Reading the interface between a minibinder and a RidA family protein

The starting design is a 93-residue minibinder that rests a beta sheet and nearby loops against its target, a RidA family protein from Chloroflexota.

Target sequence: MAQKKVINPRSLPQLGLPLSPGIRMGNLVFVSGIVARPDPATGQWEPDIRAQVRSCLENIRTILEEGGTSLGHVVSVTSYLKDRRFFDAYNGVYREFFPADPPARTTVQAELMRPEILVEISCIAAVPPQGA

Starting design: MPREIIRSEEYEIKIGGYLINVYIFELSDGSYGVRVYVYRAKSGSENPFSDPELVAVLRYNVRDEREAEEALREAERFLRRIGIRGVRLRFLR

Predicted structure:
């Protein structure tokens, strides 16, 4: 019977919240809603939407890789944008990380848990068979 | 306790194939942040500013509004050095 396995990369901030950055269960990895990393010196988020999307997707990549998979195996993405006017900028950065065969996707406008956070992204990825 | 942003301004300048995003914010302790993101449009794109290339980020953390004005002047000098002319960066108020 497959056991749920926590994925919590040490290279990412340890938030002390009741969530795991990722969970592996069998051949799937589930990634929490992930936001950009704030500047460790000041605690401030970069105010620019493109900068936040890039940081968010880089964090997701780190979680997936520690979970034994990669961005190329993501099958489903859910994204929350603070302002619907960010959609084109978000797509511009997004396609750098998903250049071919992009995953299924939902994008909505939503107020996020801090006013400085402009984007939050969650995803599900498959884990490829060993030796492939 | 983290400092909170109590006031902010942001604006965008499109000039000479560049997109410049400017952010000026005041923190709860009276200090200021200034951020200037310089993007270059991609040639041959149907919408050249949909996925521009980031070429510079200028970050200033300063003690007061006067130093924030000085940071904006320094950012203008940087833009001129990389060939972006005719840009005035200032508070909107």
């Amino acid at each position: 019977m497959a056991q749920k396995k926590v994925i919590n990369p040490r290279s990412l901030p340890q938030l002390g919240l009741p969530l795991s950055p990722g969970i592996r269960m069998g051949n799937l990895v589930f990634v929490s809603g992930i936001v950009a990393r704030p500047d460790p010196a000041t605690g401030q988020w970069e105010p620019d939407i493109r900068a936040q999307v890039r940081s968010c997707l880089e964090n997701i990549r780190t979680i997936l890789e520690e979970g034994g998979t990669s961005l190329g195996h993501v099958v489903s993405v859910t994204s929350y944008l603070k302002d619907r006017r960010f959609f084109d900028a978000y797509n511009g950065v997004y396609r750098e990380f998903f250049p071919a065969d992009p995953p299924a996707r939902t994008t909505v406008q939503a107020e996020l848990m801090r006013p400085e956070i402009l984007v939050e992204i969650s995803c599900i990825a498959a884990v490829p068979p060993q030796g492939a | 306790m983290p400092r909170e942003i109590i006031r902010s301004e942001e604006y965008e300048i499109k000039i000479g194939g560049y997109l410049i995003n400017v952010y000026i914010f005041e923190l709860s302790d009276g200090s200021y942040g200034v951020r200037v993101y310089v993007y270059r449009a991609k040639s041959g794109s149907e919408n050249p500013f949909s996925d521009p290339e980031l070429v510079a980020v200028l970050r200033y953390n300063v003690r007061d509004e006067r130093e924030a004005e000085e940071a904006l002047r320094e950012a203008e000098r940087f833009l001129r050095r990389i060939g972006i002319r005719g840009v005035r960066l200032r508070f909107l108020r």

The sheet meets a target loop carrying E46, P47 and D48. Binder N21, Y23 and Y39 hydrogen-bond to D48, while binder Y37 and R59 engage E46. A binder loop, from F49 to P52, lies against the target helices that carry R50 and G92. All structures and binding changes here are computational predictions, not observations.

1. Problem: How does N21D rate as a modification to the starting design? Solution: Very harmful to binding, the prediction says. N21, on the second strand, hydrogen-bonds to target D48, whereas the mutant has no reliable placement. Aspartate cannot donate that bond and brings a negative charge toward another, which probably explains the loss. The starting design remains the running best.

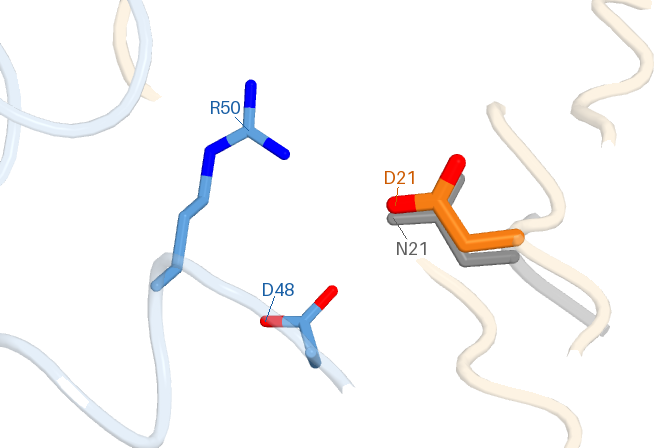
N21D near target D48 and R50, with the old side chain in gray, the new one in orange and target residues in blue. Each close-up shows one of several predicted models, with close polar atoms joined by dashes; only those that persist from model to model count as bonds in the text.

2. Problem: What do L19V and Y39G together do to affinity? Solution: They sharply reduce predicted affinity. L19, on the second strand, only grazes target R50, but Y39, on the third, hydrogen-bonds to D48 and lies against D48 and R50. The mutant's position is uncertain. Losing the whole tyrosine side chain seems the likelier cause, although the pair cannot be separated here.

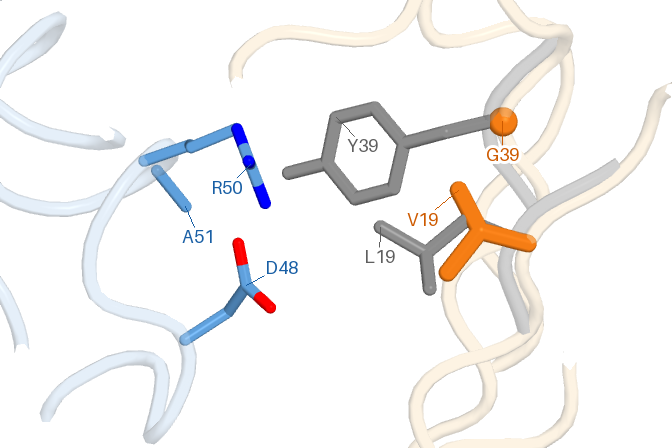
Y39G and L19V laid onto the earlier pose, with target D48, R50 and A51.

3. Problem: Is the mutant with Y37E and F49Y going to bind worse? Solution: Yes, far worse in the model. Y37, on the third strand, hydrogen-bonds to target E46 and covers E46 through D48, while loop residue F49 bonds to target R50 through its backbone. No dependable complex emerges afterward. A glutamate facing two acidic residues is the natural suspect, but F49Y may share the blame.

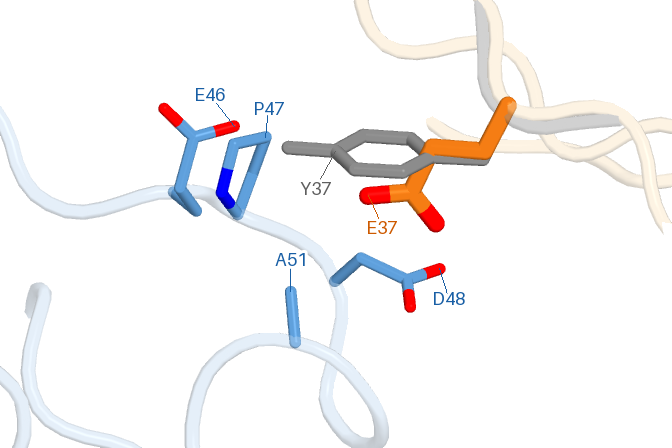
Y37E superimposed on the earlier pose, with target E46, P47 and D48.

4. Problem: How would R35Y with Y39R change the interaction? Solution: The pair is predicted to strengthen it. Both sit on the third strand. R35 touches target P47, and Y35 extends that packing to Q44. R39 replaces the tyrosine's hydrogen bond to target D48 with a salt bridge, still leaning on target R50 despite their like charges. These gains plausibly outweigh the loss of binder N21's bond to D48. This mutant becomes the running best.

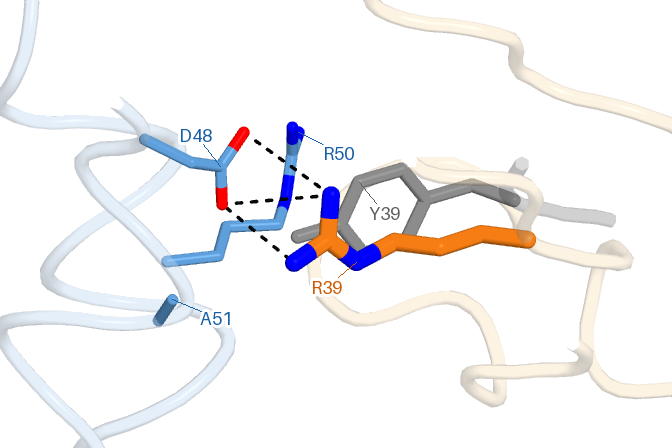
Y39R with target D48, R50 and A51.

5. Problem: How does S50A change binding? Solution: It severely erodes predicted binding. Binder loop residue S50 only brushes target R50, D88, A89 and G92, yet the alanine mutant cannot be placed with confidence. The hydroxyl may matter, but such light contacts do not explain so large a loss.

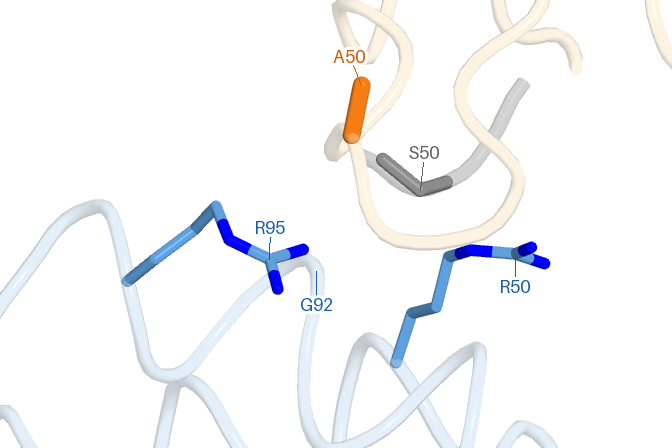
S50A laid onto the earlier pose, with target R50, G92 and R95.

6. Problem: How should we rate D51E? Solution: As very harmful to computed binding. Binder D51, in the same loop, rests on target G92 near the negative charge of E96. With glutamate, the model settles on no trustworthy arrangement. Since the charge is unchanged, the extra length is presumably what fits poorly.

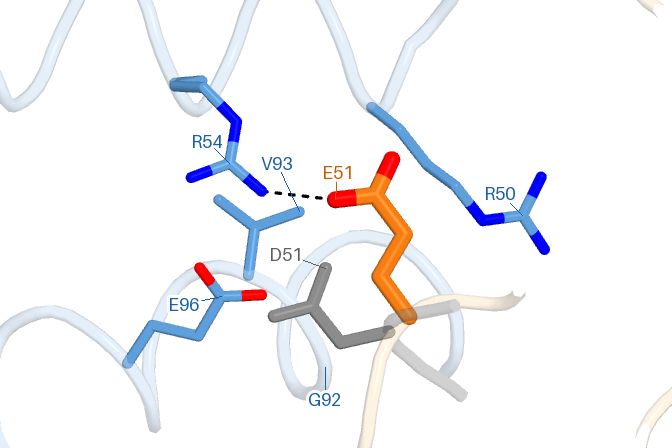
D51E among target R50, R54, G92, V93 and E96.

7. Problem: What does Y35R do to affinity? Solution: It is expected to reduce it. Restoring arginine on the third strand keeps the contact with target P47 but gives up Q44. This isolates one half of mutant 4: with R39 present, tyrosine is preferred at position 35, probably because its flat ring covers more of the target loop.

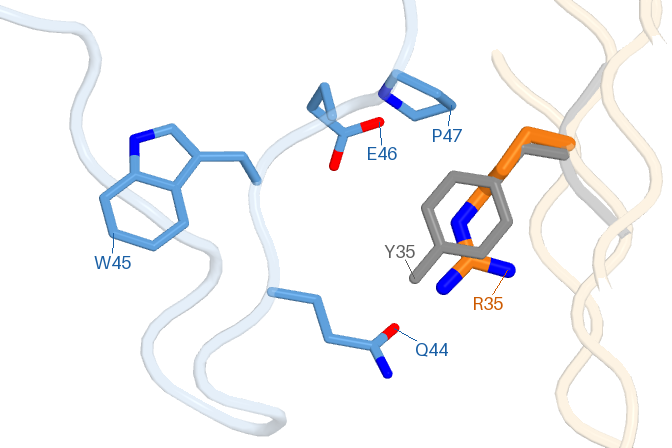
Y35R beside target Q44, W45, E46 and P47.

8. Problem: Is the Y23K mutant going to bind worse? Solution: Yes, much worse, by prediction. Y23, on the second strand, lies against target P47 and D48 and hydrogen-bonds to D48. The lysine mutant has no well-defined binding position. A positive charge might seem to suit D48, but apparently it cannot replace a ring and a well-placed hydroxyl.

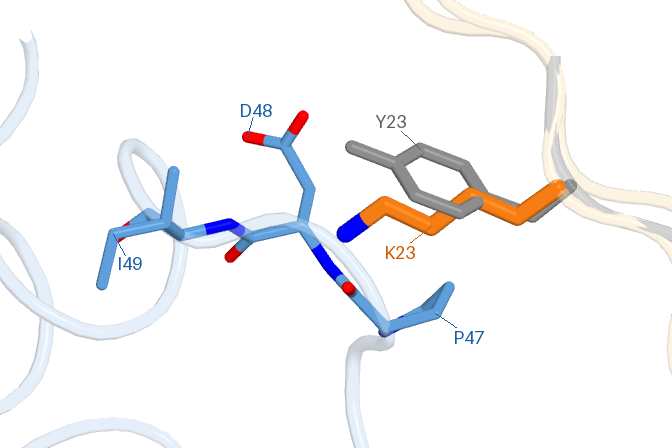
Y23K overlaid on the earlier pose, with target P47, D48 and I49.

9. Problem: How would F49E change the interaction? Solution: It would weaken it, according to the model. Binder F49 makes a backbone hydrogen bond to target R50, while E49 keeps no lasting contact with the target. Glutamate has the same backbone atoms, so the side chain may help determine how this loop is held.

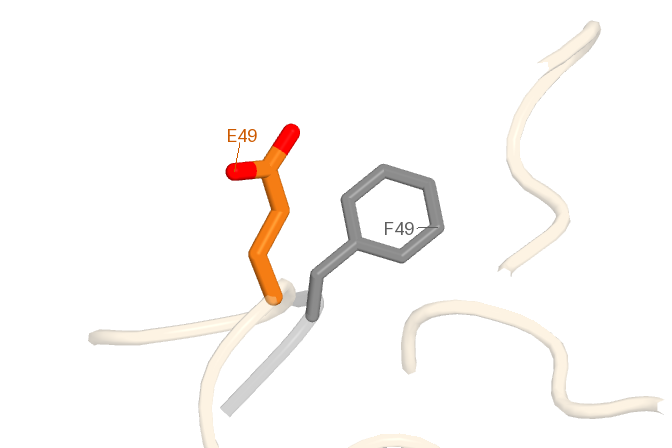
F49E, with no target residue close enough to be drawn.

10. Problem: Briefly, how does R59M change binding? Solution: It greatly erodes modelled binding. R59, on the fourth strand, forms a salt bridge with target E46, and without it the binder's placement becomes doubtful. Methionine is long and flexible but uncharged, which suggests that the charge is what counts.

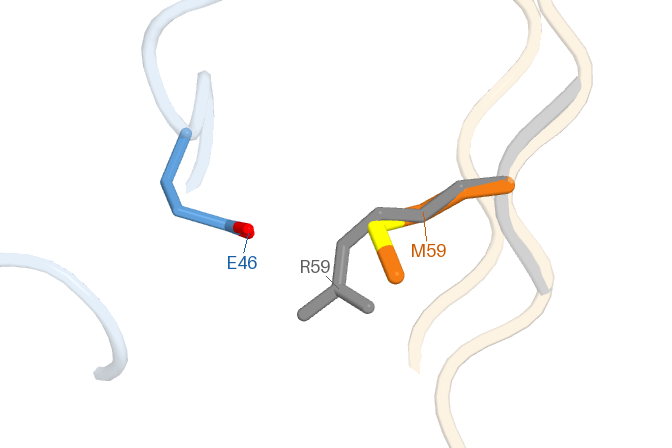
R59M laid onto the earlier pose, with target E46.

11. Problem: How does D51P rate as a modification? Solution: Very harmful, the prediction indicates. Where binder D51 sits against target G92, the proline mutant yields no credible complex. Removing the negative charge near target E96 might sound helpful, but proline also restricts the backbone and may distort the loop.

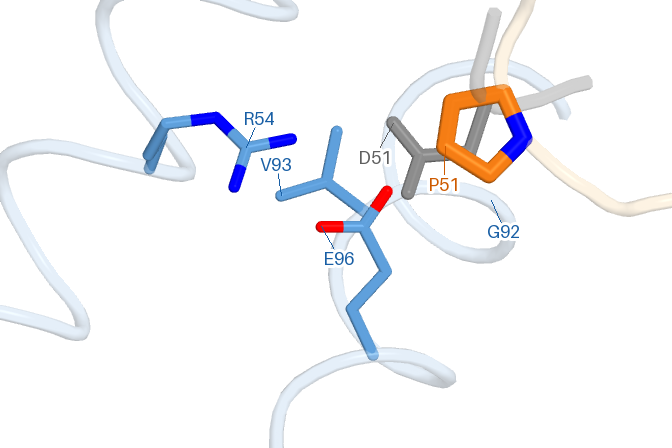
D51P with target R54, G92, V93 and E96.

12. Problem: What do F25Y and S50E do to affinity? Solution: They reduce computed affinity steeply. On the second strand, F25 touches target Q44 and P47, while Y25 keeps only P47. In the binder loop, E50 trades serine's light contacts for packing against target G92 and R95 and a salt bridge to R95. However, binder F49 loses its backbone bond to target R50. The lost contacts may outweigh the new bridge, though neither substitution is tested alone.

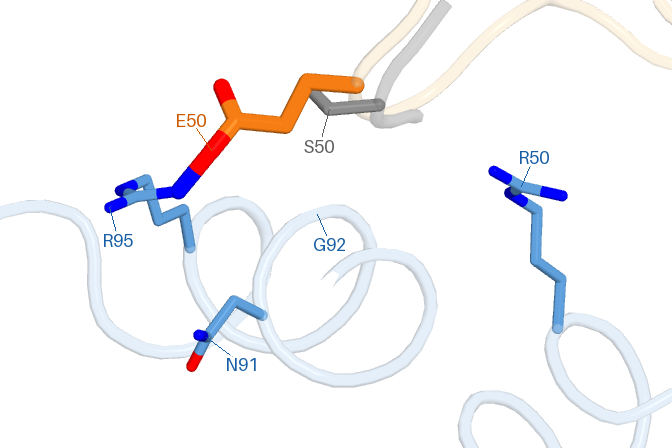
S50E with target R50, N91, G92 and R95.

13. Problem: Is the L89I mutant going to bind worse? Solution: No, it is predicted to bind better. Neither leucine nor isoleucine at this binder loop position touches the target consistently, so the contacts offer no explanation. L89I joins R35Y and Y39R in the running best.

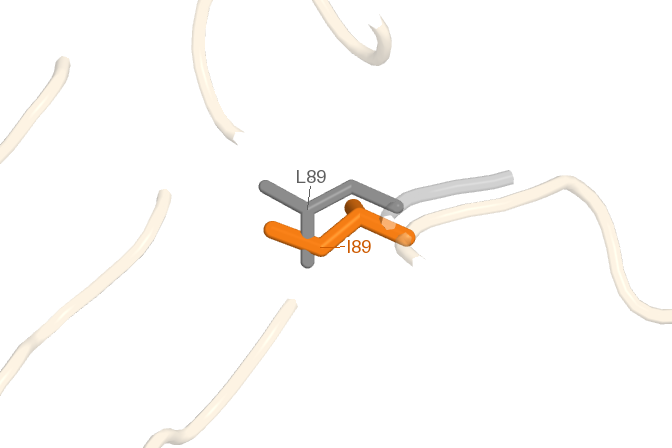
L89I, with no target residue near enough to be drawn.

14. Problem: How would D51E change the interaction now that I89 is present? Solution: It would greatly weaken the modelled interaction. Like the aspartate, E51 touches target G92 and stays near E96, and it adds contact with V93 and a salt bridge to R54. Meanwhile, binder F25 and Y35 both lose target Q44. Accommodating the longer side chain may shift the sheet's seating.

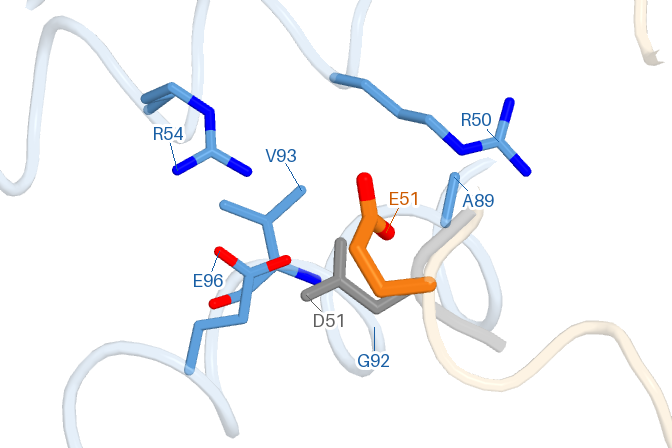
D51E with target R50, R54, A89, G92, V93 and E96.

15. Problem: In short, how do K42R and D51E change binding? Solution: They are expected to erode it badly. Binder loop residue K42 has no persistent target contact, D51 rests on target G92, and the double mutant cannot be positioned reliably. D51E alone already does great harm in the model, and K42R does not rescue it.

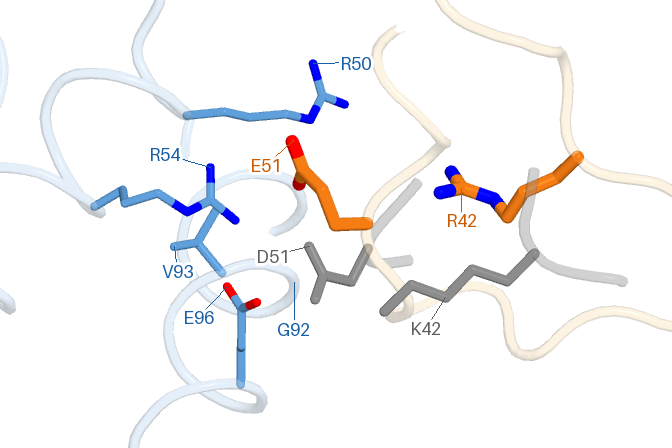
D51E and K42R, with target R50, R54, G92, V93 and E96.

16. Problem: How should we rate R39I? Solution: As highly damaging to predicted binding. R39, on the third strand, forms a salt bridge with target D48 and leans on R50. With isoleucine, the fit to the target is unresolved. Tyrosine and arginine can both donate a hydrogen bond to D48, so a short, branched hydrocarbon probably leaves that need unmet.

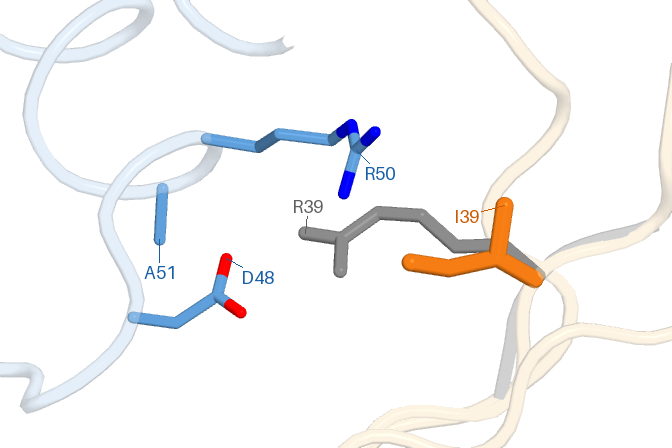
R39I superimposed on the earlier pose, with target D48, R50 and A51.

17. Problem: What does P52A do to affinity? Solution: It raises predicted affinity. Binder loop residue P52 touches target R50, while A52 has no stable contact, but its neighbors change their interactions. Binder S50 gains hydrogen bonds to target R95 and to the backbone of D88 and G92. Binder D51 leaves target G92 and the like charge of E96. Removing proline's constraint plausibly lets the loop settle more favorably, and P52A enters the running best.

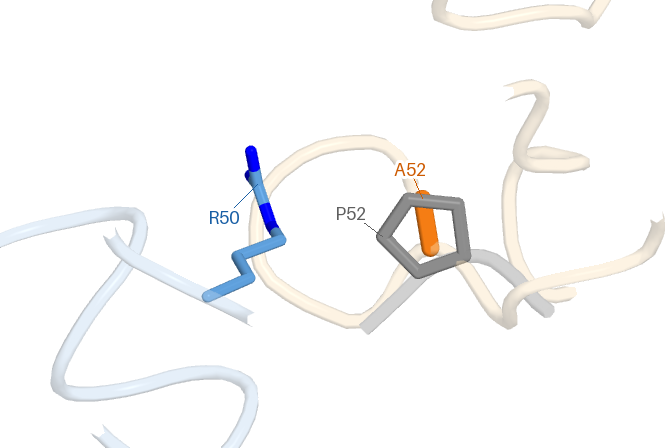
P52A beside target R50.

18. Problem: Is the Y23R mutant going to bind worse? Solution: Yes, far worse, as computed. Y23 supplies the second strand's packing against target P47 and D48 and a hydrogen bond to D48, and the arginine mutant finds no convincing seat. As with lysine, a flexible positive side chain seems a poor substitute for the aromatic ring.

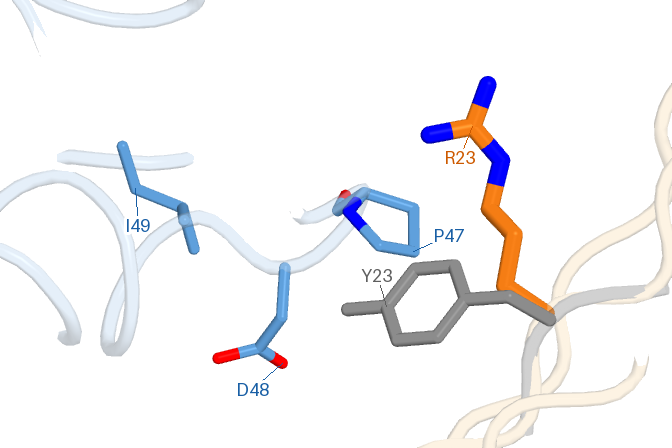
Y23R overlaid on the earlier pose, with target P47, D48 and I49.

19. Problem: How would L19A change the interaction? Solution: It is predicted to weaken it greatly. L19, on the second strand, just skims target R50, and A19 makes no sustained contact. That small difference hardly explains the result. Leucine may instead support neighboring binder side chains.

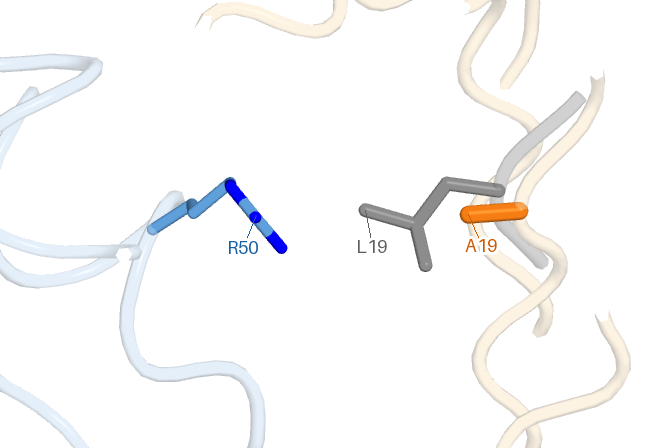
L19A beside target R50.

The best design overall is mutant 17, which carries R35Y, Y39R, P52A and L89I. It is predicted to bind far better than the starting design, and its interface is modelled with confidence.

Final design: MPREIIRSEEYEIKIGGYLINVYIFELSDGSYGVYVYVRRAKSGSENPFSDAELVAVLRYNVRDEREAEEALREAERFLRRIGIRGVRIRFLR

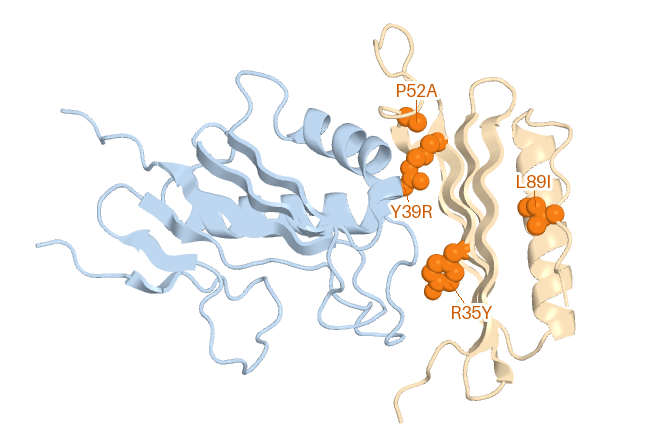
The final complex, with the target in pale blue, the binder in pale orange and the side chains that differ from the start as orange spheres.

What, then, does this target want from a binder? Along its loop from Q44 to D48, the predictions favor an aromatic surface with hydrogen-bond donors. Binder Y23 and Y37 lie against P47 and D48, bonding to D48 and E46 respectively, while F25 and Y35 cover Q44. The same two acidic residues take positive partners, binder R39 for D48 and binder R59 for E46.

Against the target helices, the predictions favor a binder loop with phenylalanine at 49, serine at 50, aspartate at 51 and alanine rather than proline at 52. In that arrangement, F49's backbone bonds to target R50, S50 bonds to target D88, G92 and R95, and D51 forms a salt bridge with R95. Binder L19 and I89 are also preferred, for reasons the contacts leave open.

The predictions argue against placing an acidic side chain beside target D48, exchanging binder Y23 for a flexible positive residue, making R39 or R59 hydrophobic, or putting glutamate or proline at binder position 51. They also caution against judging a substitution by a new salt bridge alone, since contacts may be lost elsewhere in the interface.